Designing a minibinder for a Desulfatirhabdium butyrativorans protein

The target is a water stress and hypersensitive response domain-containing protein from Desulfatirhabdium butyrativorans, possibly a single domain of it.

Target sequence: MRMQQLVRFQLAMVCMLSMWAFLPACGGKSSSVASPQVTVSKIKVEDINLFEAVVRVEMRIINVNDDPVDFKGLNCELHVDNTRLATGVSNLPIHIPSRQTAVIPITVYSSVEDMTRVIRDIRSKDKVTYEMNGKLYMDGGLFKPDSLAFQSKGEISLEGLKAFRM

The site comprises a strand from K44 to N49, the loop residues L50 and F51, a helical face from V112 to R123, and residues near the C-terminus.

The starting binder has 65 residues: DEERRFMARMYQKIVRAYQEYRRIKREAKRNPGDEELRRRYERIKRRLRLLMELYFLLYEFFFGR

Predicted complex (target, then binder):
């Protein structure tokens, strides 16, 4: 009886190991695509009306991979001095060759109330911090995830913010 | 310059919003029992006040130091 259990246990372990070897080693879910490096190069207030403030953001997206990447869109959220200022979504396709940079304009939206609060907070400052968080969406696959998260933090001088608010 | 052009565009939007506010105000006065119209009047009044406040804040930020 002990011998039969040991043989059954060994066969079960071999079967489990064999099934493990037959499991697809799909690298797509373990992601072989490194997340891009994202920086913000320009922030400009485009328009303000009764309902919203429209902000244009210029993003630099660096493909750190040896393969080109194709994004089908993105979402993002912009914070200034730890206060959420704006959110945005883009469906614009982005192709970035291996090891290259794309400069992508995006539109983000704020409220009149949120813009007022941010302007009141920063008007006496020499510098402000920003944080942009979001996801770049792609067609997933065997070796590709469905999206890559990004985060970009930095400082903007008031001179840059004046250009941003032009 | 770019700041002045932006402020001019924003001012024109305020002018148009004020005209709409006046239209809604008149309509609400003609129909004092209409709750939906009263709510529309209060909303545009509040939004216009906020937009004008932001305009003066931005003007100070750009030009008033």
């Amino acid at each position: 009886m002990r011998m039969q259990q040991l043989v059954r246990f060994q066969l079960a372990m071999v079967c489990m190991l064999s099934m493990w070897a037959f499991l697809p080693a799909c690298g797509g879910k373990s992601s072989s695509v490194a997340s891009p490096q994202v920086t913000v190069s320009k922030i400009k207030v485009e328009d303000i009306n009764l309902f919203e403030a429209v902000v244009r953001v210029e993003m630099r997206i660096i493909n750190v991979n040896d393969d080109p990447v194709d994004f089908k869109g993105l979402n993002c959220e912009l914070h200034v001095d730890n206060t959420r200022l704006a959110t945005g979504v883009s469906n614009l396709p982005i192709h970035i060759p291996s090891r290259q940079t794309a400069v992508i304009p995006i539109t983000v939206y704020s409220s009149v109330e949120d813009m007022t609060r941010v302007i009141r907070d920063i008007r006496s400052k020499d510098k402000v911090t920003y944080e942009m968080n979001g996801k770049l969406y792609m067609d997933g696959g065997l070796f590709k995830p469905d999206s890559l998260a990004f985060q970009s933090k930095g400082e903007i001088s008031l001179e840059g913010l004046k250009a941003f608010r032009m | 310059d770019e700041e002045r052009r932006f402020m001019a565009r924003m001012y024109q939007k305020i002018v148009r919003a004020y005209q709409e506010y006046r239209r809604i105000k008149r309509e609400a006065k003609r129909n004092p029992g209409d709750e939906e119209l009263r709510r529309r009047y209060e909303r545009i009044k509040r939004r216009l006040r906020l937009l004008m406040e932001l305009y003066f804040l931005l003007y100070e930020f750009f030009f008033g130091r």

Its first helix meets the target's strand, and its second lies against the target's helix. Each design modifies the template, the best binder so far, and replacements always name binder residues. All structures and outcomes here are predictions, not measurements.

1. L58F/R65N changes a leucine resting on target I119 and a terminal arginine with no lasting contact. Predicted affinity decreases. F58 reaches target M115 as well as I119, but binder L54 loses target V112, so the ring may crowd its neighbors. N65 stays free.

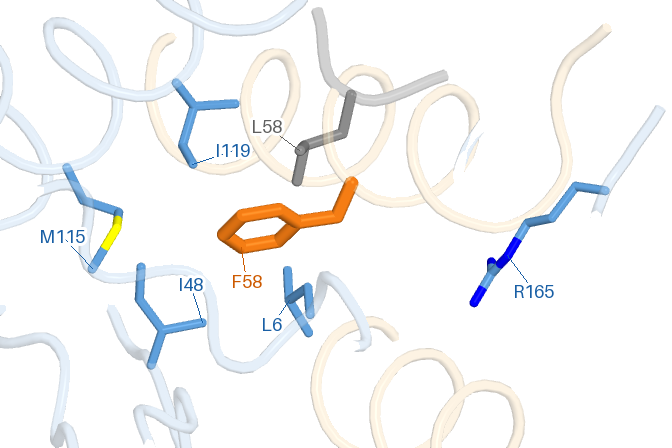
L58F beside target I48, M115 and I119, with the old side chain gray, the new one orange and target residues blue. Each close-up shows one of several predicted models, with close polar atoms joined by dashes; only those that persist from model to model count as bonds in the text.

2. In D1S/A17G/F61M, D1 is free, A17 touches target L50, and F61 lies against target I119 and R123. Computed binding is about unchanged, and the template stays. G17 only grazes target L50, while M61 keeps both partners, suggesting that an aromatic ring is dispensable there.

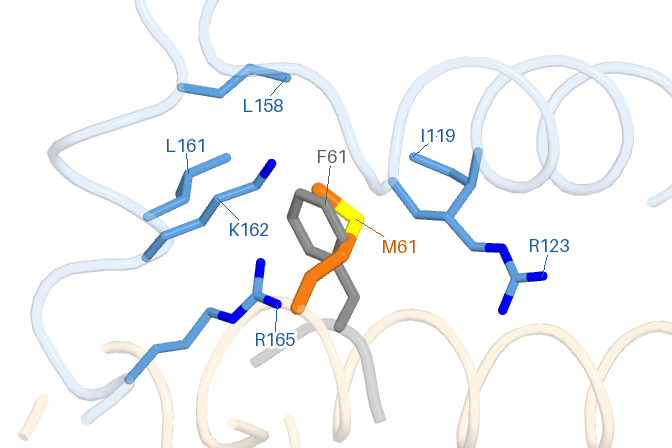
F61M near target I119, R123 and L161.

3. E2D/R47W/L57I alters three contacts: E2 pairs with target K44, R47 leans on target L50 and F51, and L57 sits among target T116, I119, R120 and R123. The design badly underperforms in silico. The model cannot place it reliably, so the loss cannot be traced to any one replacement.

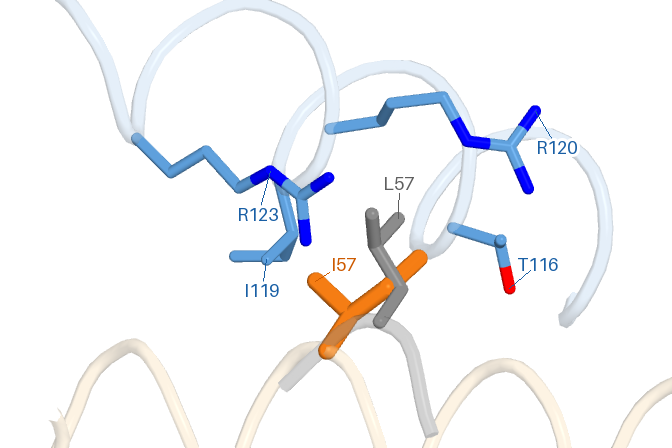
L57I with target T116, I119, R120 and R123.

4. E2D/L54D/F62Y shortens the partner of target K44, replaces a leucine nestled among target I48, V112, M115 and T116, and changes a ring skimming target R165 and M166. Computed binding goes down sharply. No dependable complex emerges. Burying a charged aspartate in that largely nonpolar patch is a plausible cause, though not an isolated one.

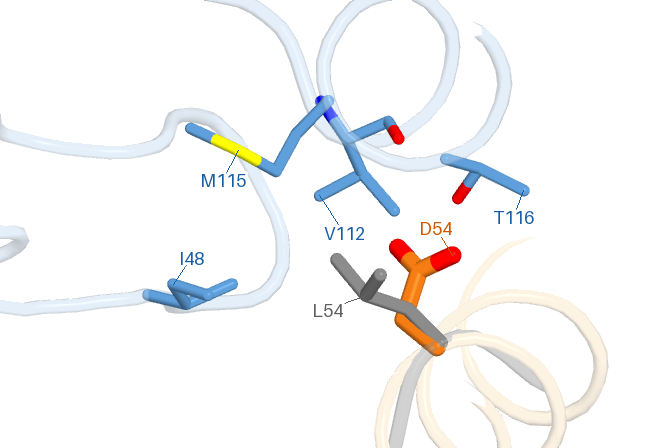
L54D, overlaid on the template's pose, among target I48, V112, M115 and T116.

5. L48M/L57W replaces one leucine that brushes target L50 and another that spans target T116, I119, R120 and R123. By the model, this design is far less likely to bind. M48 remains marginal, and W57 retains only target I119. Binder L54 and L58 lose target I48 and I119, respectively, as though tryptophan props the helices apart.

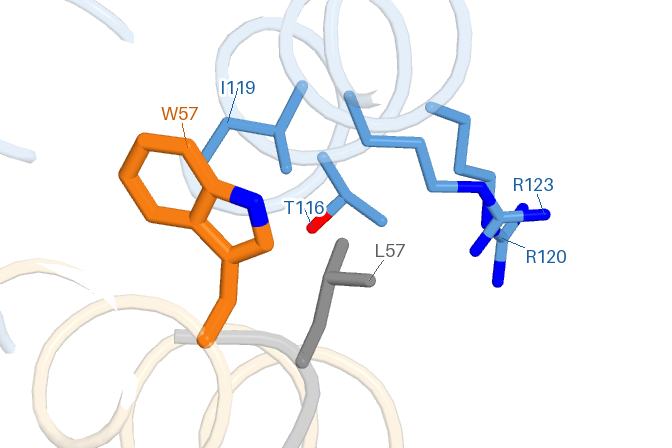
L57W against target T116, I119, R120 and R123.

6. With R47W/E60Y/F62W, large rings replace the arginine on target L50 and F51, an unengaged glutamate, and the phenylalanine at the edge of target R165 and M166. Predicted affinity decreases steeply. The binder's placement is uncertain. R47W also appears in design 3, which makes it a suspect, although it never occurs alone.

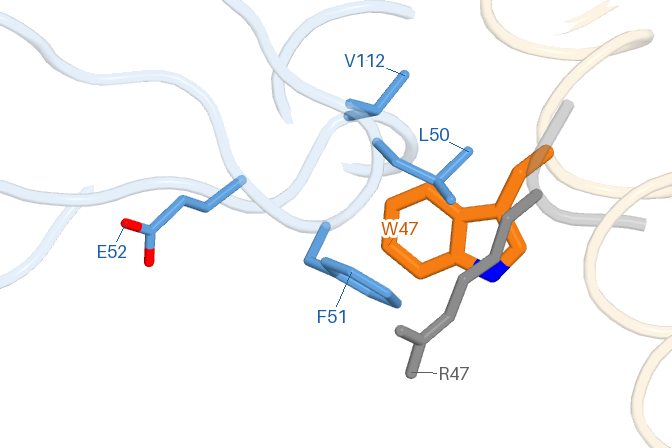
R47W near target L50, F51 and V112.

7. A17L/F61T/F62M changes the alanine on target L50, the ring on target I119 and R123, and the ring grazing target R165 and M166. The result is far inferior by the score. L17 keeps target L50 and M62 finds target F164, but short T61 hardly reaches its partners. Binder I44 also loses target L50, perhaps displaced by the larger L17.

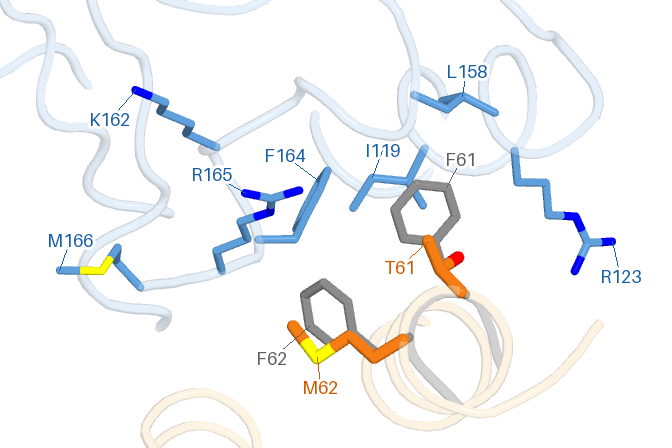
F61T and F62M with target I119, R123, F164 and R165.

8. R9Y/A17V involves an arginine just brushing target E46 and, again, the alanine against target L50. Computed binding falls a long way. There is no trustworthy structure to inspect. Branched valine suits a helix less well than alanine and may lack room, but tyrosine could also contribute.

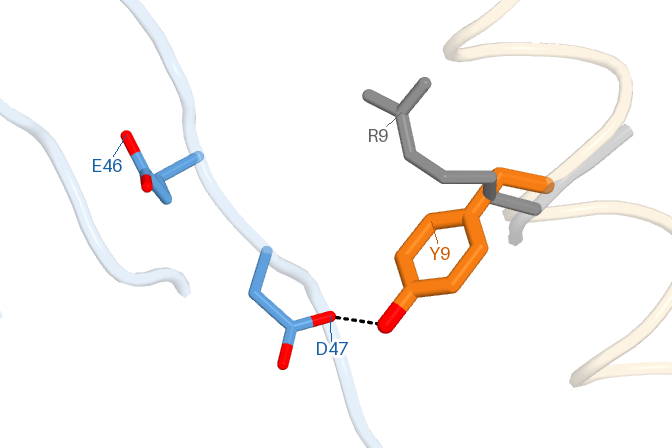
R9Y beside target E46 and D47.

9. In L50M/E53K/F61Y, binder L50 contacts target E113, E53 lies at the fringe of target R120, and F61 covers target I119 and R123. This design underperforms in silico. M50 preserves its contact, K53 has none, and Y61 loses target I119. Lysine may be repelled by target R120, and tyrosine's hydroxyl may sit poorly near the isoleucine.

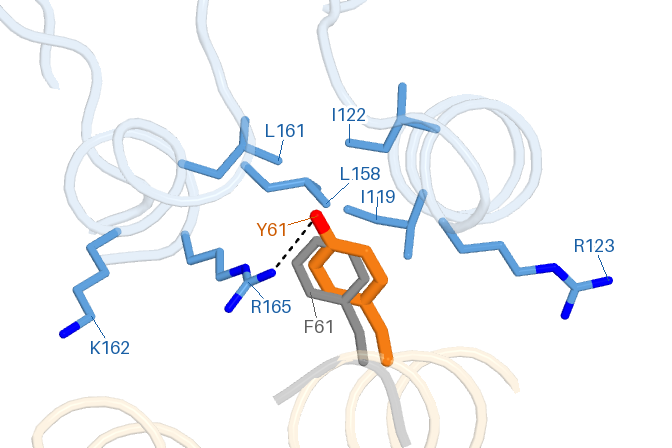
F61Y near target I119, I122 and R123.

10. K13N/R46H/F61M replaces a lysine that touches target N49 and forms a salt bridge with D47, an idle arginine, and the ring on target I119 and R123. Predicted affinity increases, and this becomes the template. N13 hydrogen-bonds to target D47 and the backbone of I48, while binder R9 takes over the D47 salt bridge and bonds to the E46 backbone. Binder R47 pairs with target E113, which H46 only grazes, and M61 keeps target R123. Since design 2 carries F61M without benefit, the new polar network along the strand is the likelier explanation.

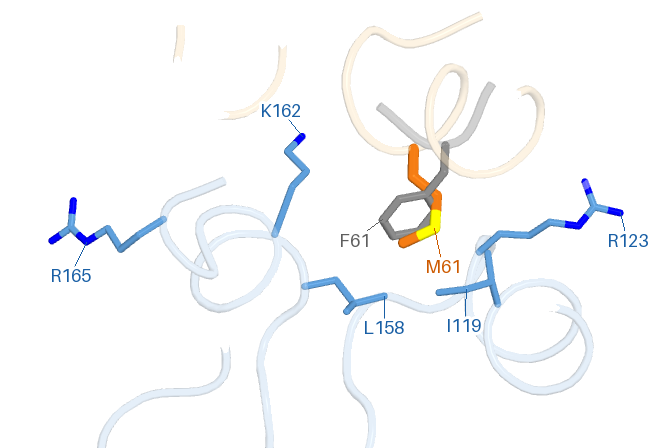
F61M with target I119, R123 and K162.

11. A17F/E53F/M61H changes the alanine on target L50, a glutamate now paired with target R120, and the methionine on target R123. The design proves far inferior by the score. F17 spreads over target N49, L50 and F51, F53 meets T116, and H61 moves to L161. These contacts apparently cannot offset the lost salt bridges to target R120 and D47.

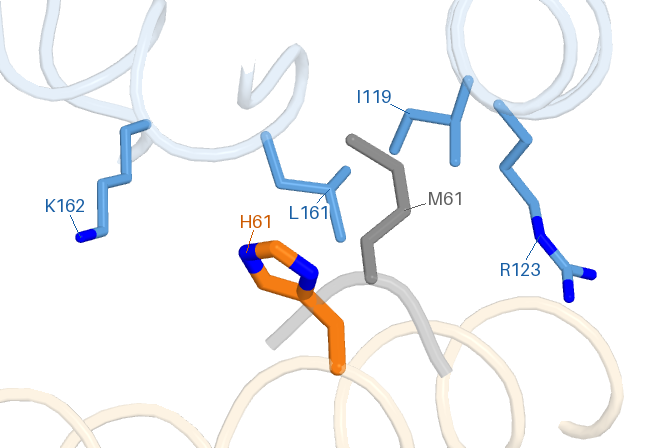
M61H near target I119, R123 and L161.

12. I44V/R47N trims an isoleucine touching target L50 and removes the arginine paired with target E113. Predicted affinity holds roughly level, leaving the template in place. V44 still reaches target L50, and N47 hydrogen-bonds to that residue's backbone, possibly compensating for the salt bridge.

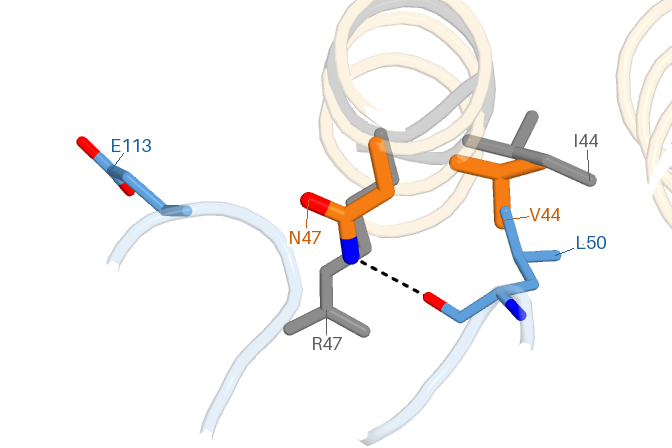
R47N and I44V with target L50 and E113.

13. In E3Y/R9I/R47K, E3 skims target K162 and M166, R9 holds target E46 and D47, and R47 pairs with target E113. The design performs about like the template in silico and is not kept. I9 gives up the polar bonds, but Y3 meets target L161 and F164, and K47 preserves the salt bridge while touching V112. Gains and losses may cancel.

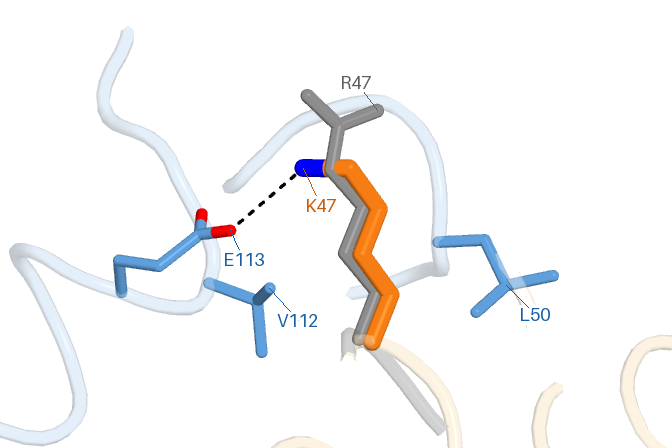
R47K beside target L50, V112 and E113.

14. E53Q/M61Q puts glutamine in place of both the salt-bridge partner of target R120 and the methionine on target R123. Computed binding goes down. Q53 hydrogen-bonds to target R120 and Q61 still touches R123, but binder L57 loses target I119. Similar shapes probably cannot substitute for the lost charge or nonpolar surface.

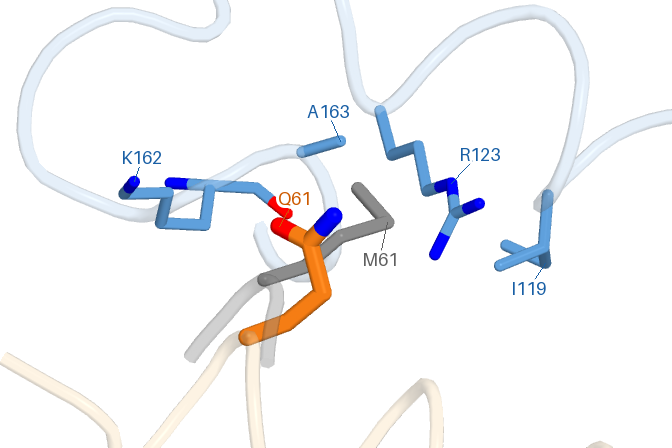
M61Q near target I119 and R123.

15. K25E/R47N reverses a charge that has no target partner and again replaces the arginine paired with target E113. By the model, binding is about as likely as before, so the template stands. E25 stays free, while N47 touches target L50 and bonds to its backbone. As in design 12, the salt bridge looks replaceable.

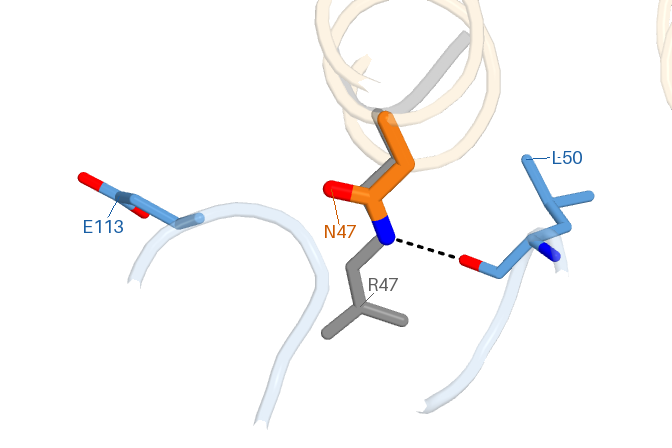
R47N with target L50 and E113.

16. E2L/R47Q/L54I alters E2, on target K44 and M166; R47, paired with target E113; and L54, against target I48, M115 and I119. Computed binding hardly moves, and the template is retained. The binder settles differently: L2 disengages, Q47 bonds to the backbone of target L50, and I54 keeps its partners while adding T116. Staying aliphatic probably lets position 54 adapt.

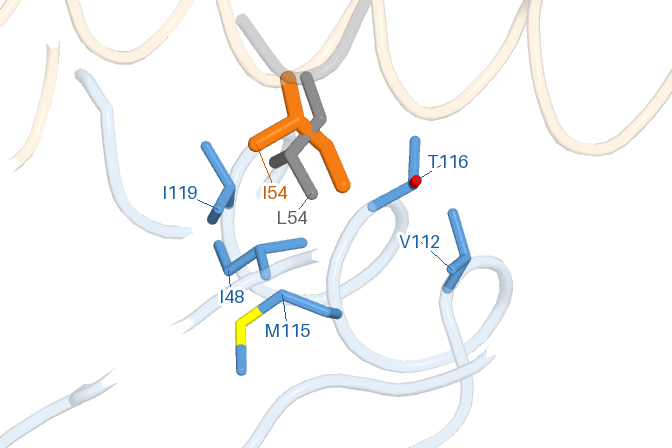
L54I among target I48, M115, T116 and I119.

17. F6M/E53I removes a ring lying along target V45 to I48 and the glutamate paired with target R120. Predicted affinity decreases greatly. The model finds no convincing arrangement. Weakening both helices' contacts at once may be responsible, but their shares cannot be separated.

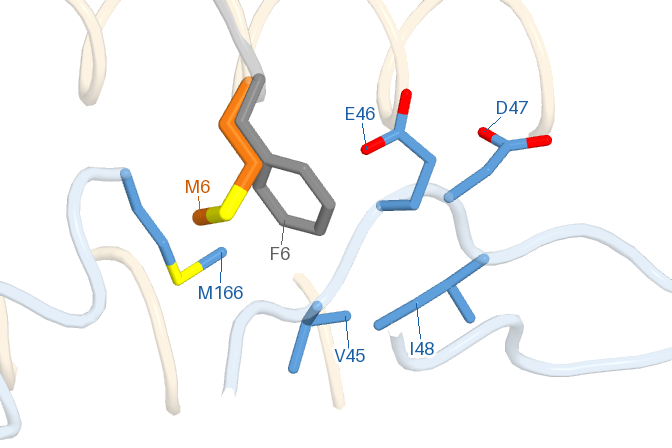
F6M, overlaid on the template's pose, along target V45, E46, D47 and I48.

18. E3N/R47G/L58G changes the glutamate grazing target K162 and M166 and strips away the side chains meeting target E113 and I119. The design is inferior by the score. The binder repositions, with N3 just brushing target L161, G47 skimming target L50 and V112, and G58 disengaged. Glycine leaves gaps and may also loosen the second helix.

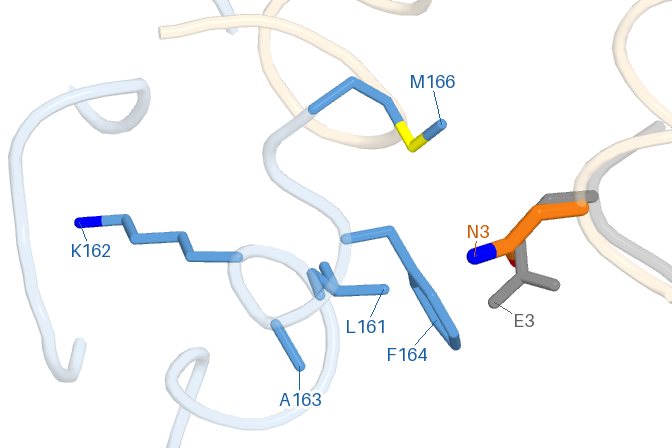
E3N near target L161, K162 and M166.

19. M10L/L57M exchanges the methionine on target I48 and the leucine on target I119, R120 and R123. This design outperforms the template in silico and replaces it. Both new residues keep the same partners. Binder H46 and R47 now lie against target E113, and R47 bonds to the backbone of target L50. A subtly better fit is plausible, though the contacts do not reveal which replacement matters.

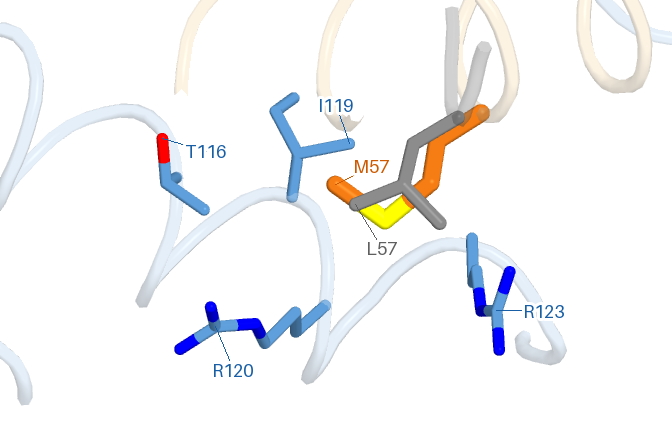
L57M with target T116, I119, R120 and R123.

Design 19 is the best overall, carrying M10L/K13N/R46H/L57M/F61M. Its interface is predicted with confidence, and its computed binding exceeds that of the start.

Final sequence: DEERRFMARLYQNIVRAYQEYRRIKREAKRNPGDEELRRRYERIKHRLRLLMELYFMLYEMFFGR

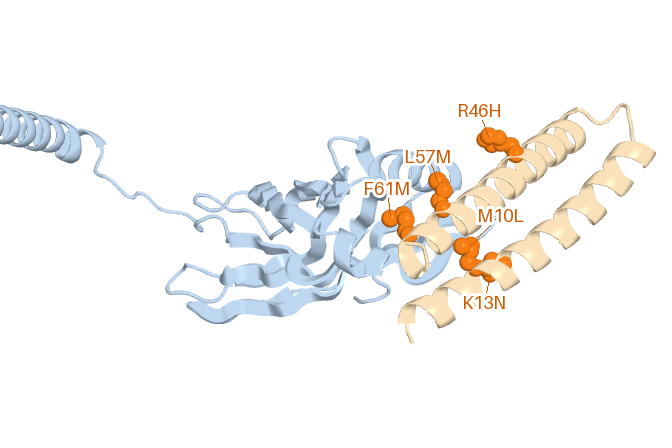
The final complex, with the target pale blue, the binder pale orange and side chains that differ from the start as orange spheres.

The predictions favor a nonpolar core of moderately sized side chains. Binder F6 and L10 cover target I48, while leucine or isoleucine at 54, methionine at 57 and leucine at 58 surround target I119. Methionine at 61 rests on target R123. Target L50 is best met by a small residue at binder position 17, supported by aliphatic residues at 44 and 51.

Around that core, the model favors asparagine at binder position 13 to hydrogen-bond with the target's strand, and glutamate at 53 facing target R120. Position 47 accepts arginine or lysine for target E113, or an amide for the backbone of target L50. The binder's salt bridges from positions 2 and 9 appear negotiable.

Because replacements always come in groups, the cautions are inferences. The predictions disfavor anything larger than alanine at binder position 17, tryptophan at 47 or 57, aspartate at 54, phenylalanine or glycine at 58, polar residues at 61, and loss of the negative charge at 53.